A binder at this site must cover a mixed surface: a β-strand whose backbone offers hydrogen bonds, aromatic and aliphatic side chains that are best shielded from water, and acidic groups that are costly to bury without a partner. The surface belongs to a SpoIIAA-like protein from Mariprofundus, and the binder is a nanobody.

Target sequence: MAIERIYFEAENFVLTLIYGKLTNSELTTHVVEMNRDYNHIKGVRELADCRFLTDVSELTGSAVLHSAELEEGNSRVIGGRGAIVATSDLIYGLANMYAAVASNIRDESRVFRSMDEALQWLEIDPIRAEVESLISEEAYQQRNRASIK

Starting nanobody: QVQLQESGGGLVQAGGSLRLSCAASEHTYSTYAVGWFRQAPGKEREFVAAIIVPSGSTYYADSVKGRFTISRDNAKRTQYLQMSSLKPEDTAVYYCAAKLASGSPYSADNYNYWGQGTQVTVSS

Co-folded model of the target and the binder:
């Protein structure tokens, strides 16, 4: 399992954790499920944490671009902000491909190498401590253990 | 740590109705789904119903479809289980549970926070 999503209702904020291995179909399914779950909610702020995504051998650039196009027409992007955090050059490049398409769809879409800058830009200060706990290296280590079926 | 508190359990005659409520101790916790599970003596905990918080989509066990309704008051962040046409086999301790991450609402193993339970007893 490579993608988990957590919703903070009061802040209208979705945290997406992307780690380990990511495939074309998993990325596409993630966007479809976001569209389904938030189809009537406007102005969703989103953070995709890709710092621990390590295996993209089954993820193509064309699938990245196509998956970003699937966001079109969904209410959540209206007035919304999308942040992707990626620290490796490869993942940063793929994130920028996604964001380039998403910038034509969302009001604001940005890619960061710094999680601190992304969190500040998203303006989620009331829940920042909770988010930081969920994205800690320790939390990802527990998820990797749990993801083994 | 978030704690969930069930209320509304009790004794009811078969064919009767009962409404369970579930409230969180902290109003700022994250959640993707809330669910109801039940456990009869000597049995495994089983899925009853769930609601996906952002979409409002609902899911039911086959044994309760058409008789139970899960709902949520978004302003109060309170979840309800309306139980109708109750049967003696519905007798159990009912647990409210919250699932933080996206994914299947059916498995108890996927839920992160649990209430202490409320007893529902349906007499024949």
């Amino acid at each position: 399992m490579a993608i988990e999503r957590i919703y903070f209702e009061a802040e209208n904020f979705v945290l997406t954790l992307i780690y380990g291995k990511l495939t074309n179909s998993e990325l596409t399914t993630h966007v479809v499920e976001m569209n389904r779950d938030y189809n009537h909610i406007k102005g969703v702020r989103e953070l995709a944490d890709c710092r621990f995504l390590t295996d993209v051998s089954e993820l193509t650039g064309s699938a990245v671009l196509h998956s970003a196009e699937l966001e079109e027409g969904n209410s959540r992007v209206i007035g919304g902000r999308g942040a992707i955090v990626a620290t490796s050059d490869l993942i940063y490049g793929l994130a920028n491909m996604y964001a380039a398409v998403a910038s034509n769809i969302r009001d604001e879409s940005r890619v960061f190498r710094s999680m601190d800058e992304a969190l500040q830009w998203l303006e989620i200060d009331p829940i920042r401590a909770e988010v930081e706990s969920l994205i800690s290296e320790e939390a990802y280590q527990q998820r990797n253990r749990a993801s083994i079926k | 740590q978030v704690q969930l508190q069930e209320s509304g359990g009790g004794l009811v005659q078969a064919g009767g109705s009962l409404r369970l409520s579930c409230a969180a101790s902290e109003h700022t916790y994250s959640t993707y789904a809330v669910g109801w599970f039940r456990q009869a003596p000597g049995k495994e905990r089983e899925f009853v119903a769930a609601i996906i918080v952002p979409s409002g989509s609902t899911y039911y066990a086959d044994s309760v479809k058409g008789r139970f309704t899960i709902s949520r008051d978004n302003a109060k962040r309170t979840q309800y289980l309306q139980m109708s046409s109750l049967k003696p086999e519905d007798t159990a301790v009912y647990y409210c549970a919250a699932k933080l991450a996206s994914g299947s609402p059916y498995s108890a193993d996927n839920y992160n926070y649990w209430g202490q339970g409320t007893q529902v007893t349906v007499s024949s």

Every structure and outcome here comes from computer modelling, so the effects are plausible but untested. Residues are numbered sequentially along each chain, not by an antibody scheme. Each trial edits the best design so far, called the parent.

## Trial 1: Ile52

The binder's Ile52, in CDR2, only grazes the target's Asp37. Does shortening it by one carbon with I52V matter?

The variant is about as good a predicted binder as the parent, which stays. Val52 grazes Asp37 too, and the binder's Ala101 gains contact with the target's Glu4. The missing methyl group probably contributes little.

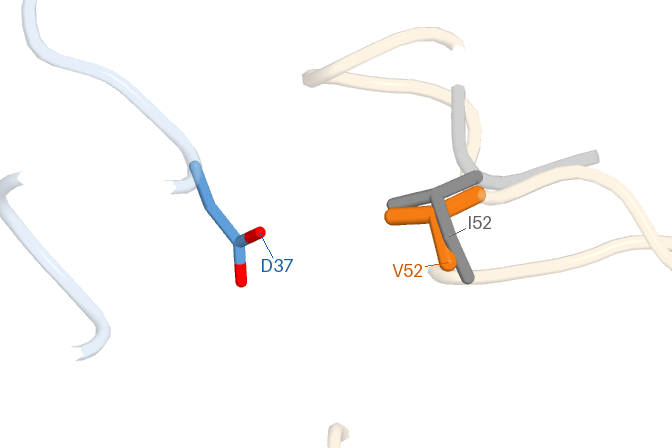
I52V beside the target's Asp37, with the old side chain in gray, the new one in orange and target residues in blue. These views use one predicted model apiece and draw its polar contacts as dashes; the text counts only contacts that most of the models share.

## Trial 2: Thr28 and Leu100

In the binder, Thr28 of CDR1 has no stable target contact, and Leu100 of CDR3 brushes the target's Arg5, Ile6 and Tyr7. What does T28H/L100M do?

It gives a better predicted binder, and both edits are carried forward. His28 rests against the target's Glu11 and hydrogen-bonds to it, while Met100 packs against Ile6. An imidazole can donate to a carboxylate and flexible methionine can mould to an aliphatic neighbour, so either edit could be responsible.

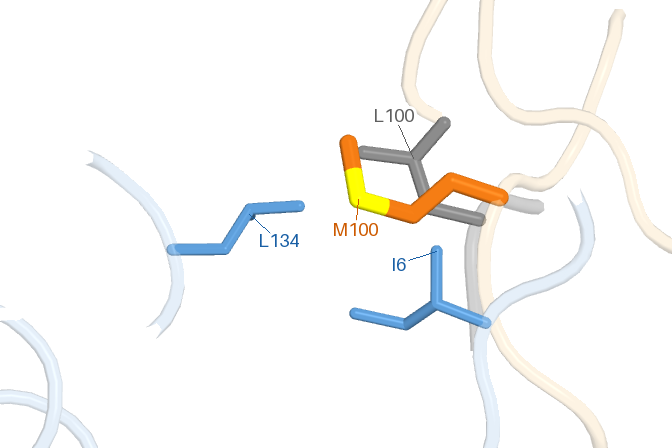
L100M with the target's Ile6 and Leu134.

## Trial 3: Ser55

The binder's Ser55, in CDR2, lies against the target's helical Asp37, and their backbones share a hydrogen bond. What follows from removing the side chain with S55G?

A poorer predicted binder results. Gly55 keeps the backbone bond but loses the packing, which suggests that even this small side chain is useful. Glycine may also loosen the loop.

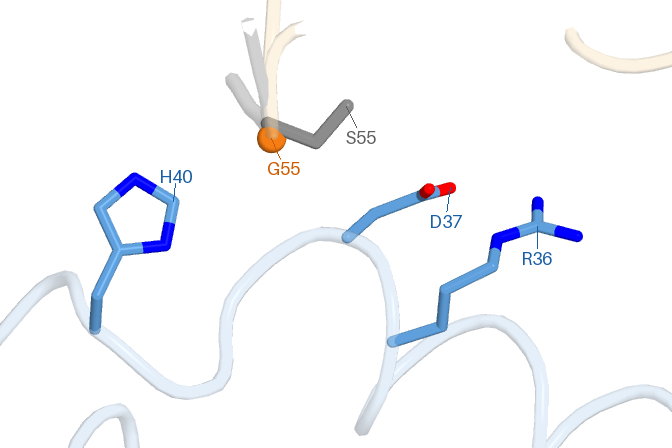
S55G with the target's Arg36, Asp37 and His40.

## Trial 4: Ser30 and Thr31

CDR1 meets the target's strand, with Ser30 against the target's Phe8 and Thr31 bonded backbone to backbone with its Tyr7. How does the more hydrophobic pair S30L/T31V fare?

This is a far poorer predicted binder, and the model cannot place it reliably. Leucine may crowd the strand, or the threonine hydroxyl may be needed to shape the loop. The paired edits leave the cause open.

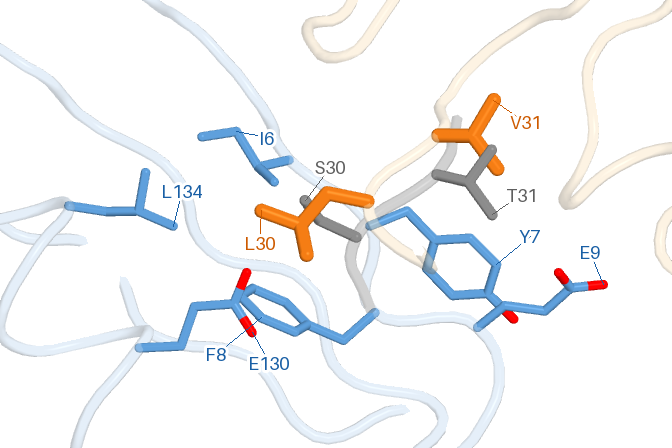
S30L/T31V near the target's Ile6, Tyr7, Phe8 and Glu9.

## Trial 5: His28 and Met100

The parent's His28 hydrogen-bonds to the target's Glu11, and its Met100 touches Ile6. What happens with H28N/M100Y?

The pair makes a poorer predicted binder. Tyr100 still packs against Ile6, but Asn28 only skims the target's Ala10, Glu11, Ile127 and Glu130. The lost hydrogen bond is a likely cause, though the bulkier tyrosine may contribute.

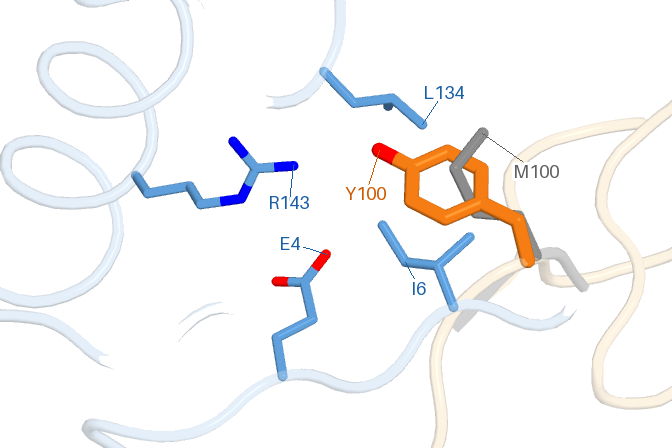
M100Y with the target's Glu4, Ile6 and Leu134.

## Trial 6: Tyr32

Tyr32, in the binder's CDR1, both hydrogen-bonds to and packs against the target's Asp37. Can Y32S, which offers a hydroxyl without the ring, stand in?

The serine variant is a much poorer predicted binder, with no dependable placement on the target. Serine is probably too short either to reach Asp37 or to fill the space the ring leaves.

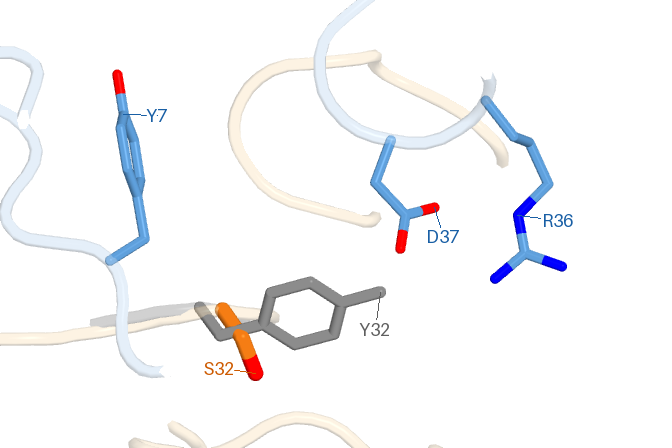
Y32S with the target's Tyr7, Arg36 and Asp37.

## Trial 7: His28 and Tyr106

The binder's His28 engages the target's Glu11, whereas Tyr106 in CDR3 makes no lasting target contact. What is the effect of H28T/Y106P?

Together they yield a poorer predicted binder. Thr28 hardly reaches Glu11, Pro106 also makes no steady contact, and the framework's Arg77 loses touch with the target's Ala10. Losing histidine again fits the decline, but proline could also disturb CDR3.

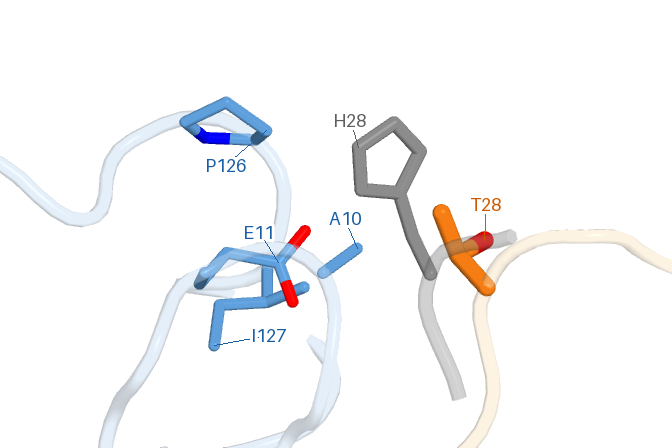
H28T with the target's Ala10, Glu11, Pro126 and Ile127.

## Trial 8: His28

H28Y swaps the binder's imidazole for a larger ring that can also donate a hydrogen bond. Will it serve as well beside the target's Glu11?

Tyrosine leaves the nanobody a poorer predicted binder. It leans on the target's Ala10 and gives up the bond to Glu11. This single edit shows that residue 28 matters in itself, probably because histidine holds its donor at a suitable distance and angle.

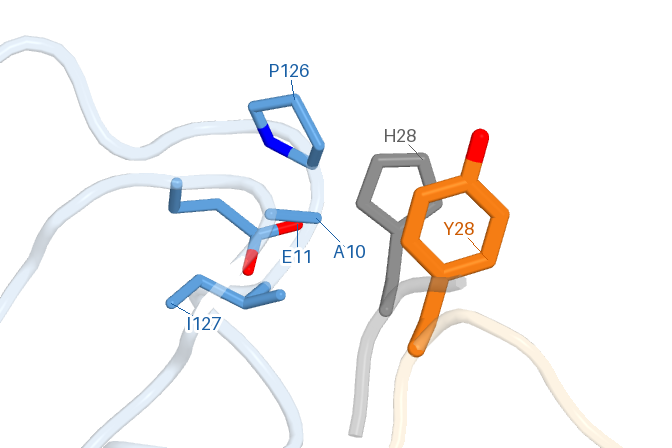
H28Y with the target's Ala10, Glu11, Pro126 and Ile127.

## Trial 9: Ser102

In CDR3, Ser102 sits against the target's Arg5 and pairs with its backbone. What does the longer amide of S102Q bring?

The result is a poorer predicted binder. Yet Gln102 keeps the backbone pairing, hydrogen-bonds to the backbones of the target's Ile3 and Arg5, and packs against Glu4 and Arg5. These contacts do not explain the decline; immobilising a long polar side chain may cost more than it returns.

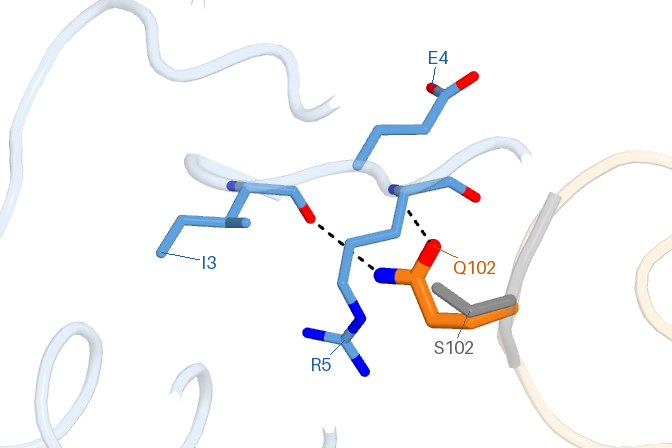
S102Q with the target's Ile3, Glu4 and Arg5.

## Trial 10: His28 and Thr31

The binder's His28 bonds to the target's Glu11, and the backbone of Thr31 bonds to that of Tyr7. Where does H28T/T31I lead?

It produces a far poorer predicted binder whose position is uncertain. H28T did not unseat the nanobody in trial 7, so suspicion falls on T31I. Both replacements tried for Thr31 remove its hydroxyl, although neither is tested alone.

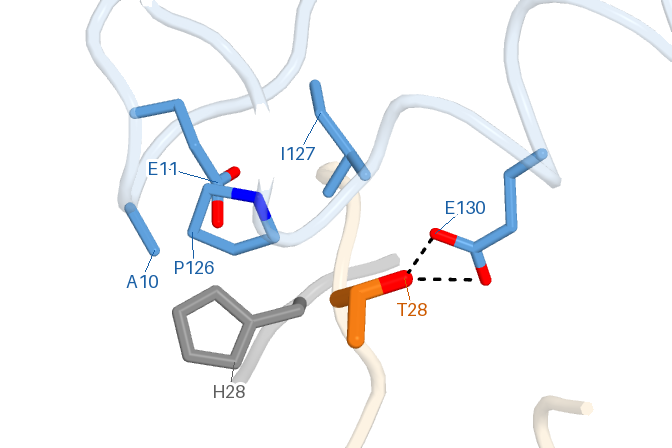
H28T with the target's Ala10, Glu11, Pro126, Ile127 and Glu130.

## Trial 11: Pro54 to leucine

Pro54 in CDR2 nestles against the target's Tyr7, Asp37 and Tyr38, between strand and helix, and its backbone hydrogen-bonds to His40. How does the larger hydrophobe of P54L suit this spot?

Leucine makes for a much poorer predicted binder, and no trustworthy complex emerges. It may be too bulky, and it lacks proline's restraint on the backbone.

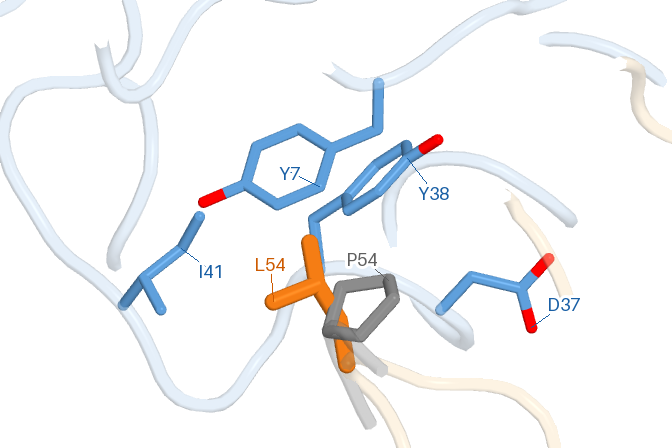
P54L with the target's Tyr7, Asp37, Tyr38 and Ile41.

## Trial 12: Pro54 to alanine

P54A puts a small side chain where the binder's proline meets the target's Tyr7, Asp37 and Tyr38. Does size make a difference?

This too is a far poorer predicted binder, without a settled position. Excess bulk therefore cannot be the whole explanation. Proline probably supplies both a matching shape and a pre-formed loop.

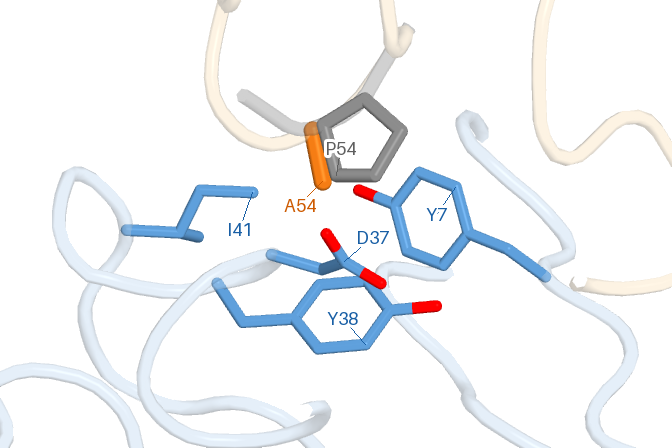
P54A with the target's Tyr7, Asp37, Tyr38 and Ile41.

## Trial 13: Pro54 and Ser102

The binder's Pro54 touches the target's Asp37 and two tyrosines, while Ser102 touches Arg5. What comes of P54R/S102D, which sets an opposite charge near both Asp37 and Arg5?

The charged variant is a much poorer predicted binder, and the model finds no convincing way to seat it. Given the previous two trials, losing proline could suffice, so the effect of Asp102 is unknown.

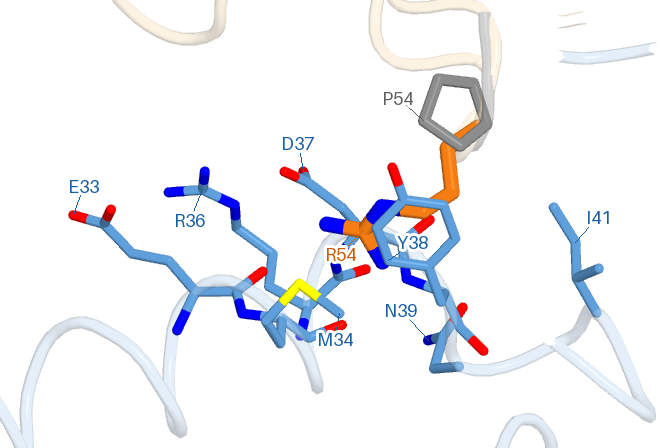
P54R, overlaid on the parent's pose, near the target's Arg36, Asp37, Tyr38 and Ile41.

## Trial 14: Ser30 and Tyr32

In CDR1, Ser30 contacts the target's Phe8, and Tyr32 packs and hydrogen-bonds at Asp37. How does S30W/Y32E, adding one ring and removing another, compare?

It is neither a better nor a poorer predicted binder to any clear degree, so the parent stays. The nanobody shifts, however. Trp30 packs against the target's Ile6, Glu130 and Leu134 and hydrogen-bonds to Glu130. Glu32 forms a salt bridge with the target's Arg5 and a hydrogen bond with Tyr38.

The binder's Asn74 gains a bond to Glu9, but His28 loses its bond to Glu11 and Thr31 its bond to Tyr7. Gains and losses appear to cancel in this different arrangement.

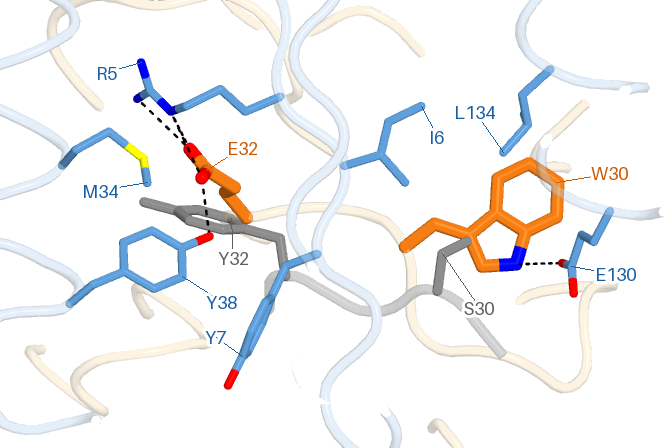
S30W/Y32E with the target's Arg5, Ile6, Tyr38, Glu130 and Leu134.

## Trial 15: Tyr32

Y32F keeps the binder's ring against the target's Asp37 but removes the hydroxyl that bonds to it. Which way does this go?

Phenylalanine gives a better predicted binder and joins the parent. Phe32 packs against both Asp37 and the target's Tyr7. Read alongside Y32S, this suggests that the ring is what counts in this pose, and that the hydroxyl may not repay the cost of leaving water.

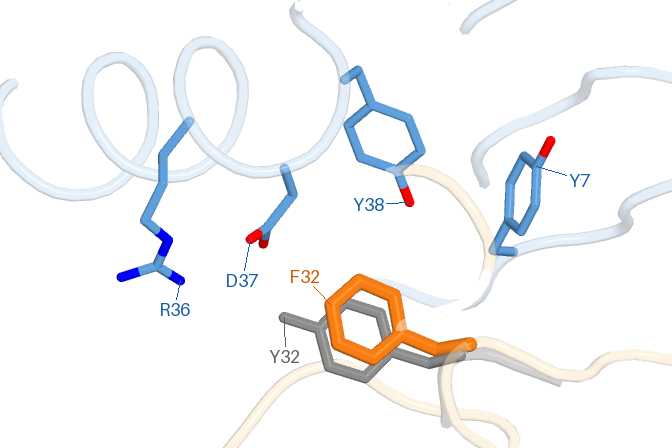
Y32F with the target's Tyr7, Arg36, Asp37 and Tyr38.

## Trial 16: Ser30

The binder's Ser30 rests on the target's Phe8. What does deleting its hydroxyl with S30A do?

The alanine variant is a better predicted binder, and the edit is kept. Ala30 retains the same contact, and a methyl group probably suits the aromatic surface better. Small size may matter as well, since leucine and tryptophan, each with a second edit, accompany a lost or shifted pose.

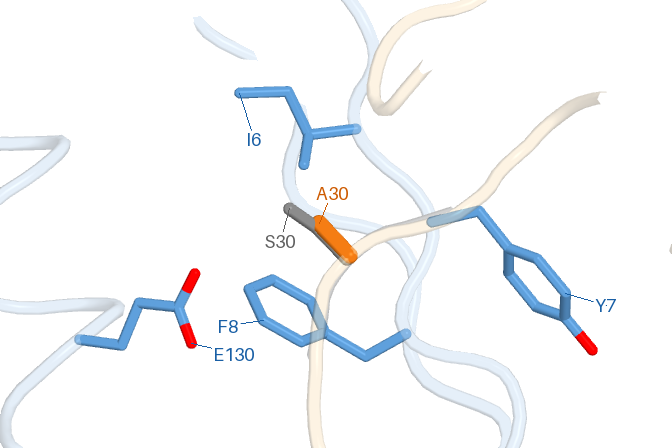
S30A with the target's Ile6, Tyr7, Phe8 and Glu130.

## What the target wants

The best design carries T28H/S30A/Y32F/L100M. It is a far better predicted binder than the starting nanobody, and its interface is modelled with confidence.

Final nanobody: QVQLQESGGGLVQAGGSLRLSCAASEHHYATFAVGWFRQAPGKEREFVAAIIVPSGSTYYADSVKGRFTISRDNAKRTQYLQMSSLKPEDTAVYYCAAKMASGSPYSADNYNYWGQGTQVTVSS

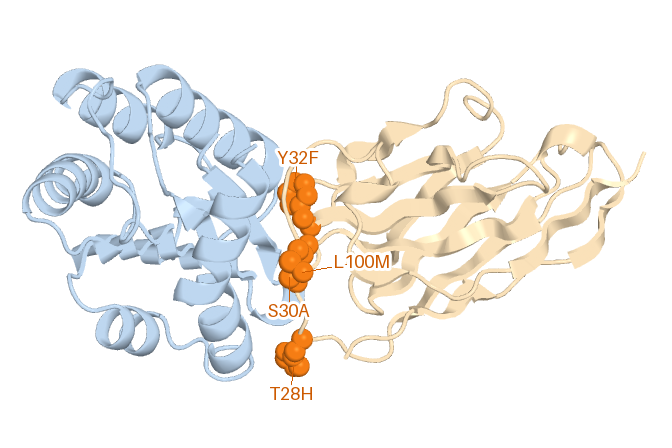
The whole final complex, with the target in pale blue, the binder in pale orange and side chains that differ from the start as orange spheres.

The predictions favor backbone pairing along the target's strand, with the binder's Thr31 and Met100 bonding to Tyr7 and Ser102 to Arg5. Around it they favor well-fitted nonpolar side chains: Ala30 on Phe8, Phe32 and Pro54 against Tyr7 and Asp37, and Met100 on Ile6, though methionine's benefit is never isolated. The acidic groups are met by the binder's His28 at Glu11, Ser55 at Asp37, and the framework's Arg72 and Arg77, which form salt bridges with Glu9.

Above all, the predictions argue against replacing the binder's Pro54 or shrinking residue 32 to serine, and, less certainly, against making residue 31 hydrophobic. They also disfavor giving up His28, glycine at 55 and glutamine at 102. At this site they reward shape and fit more consistently than added hydrogen bonds.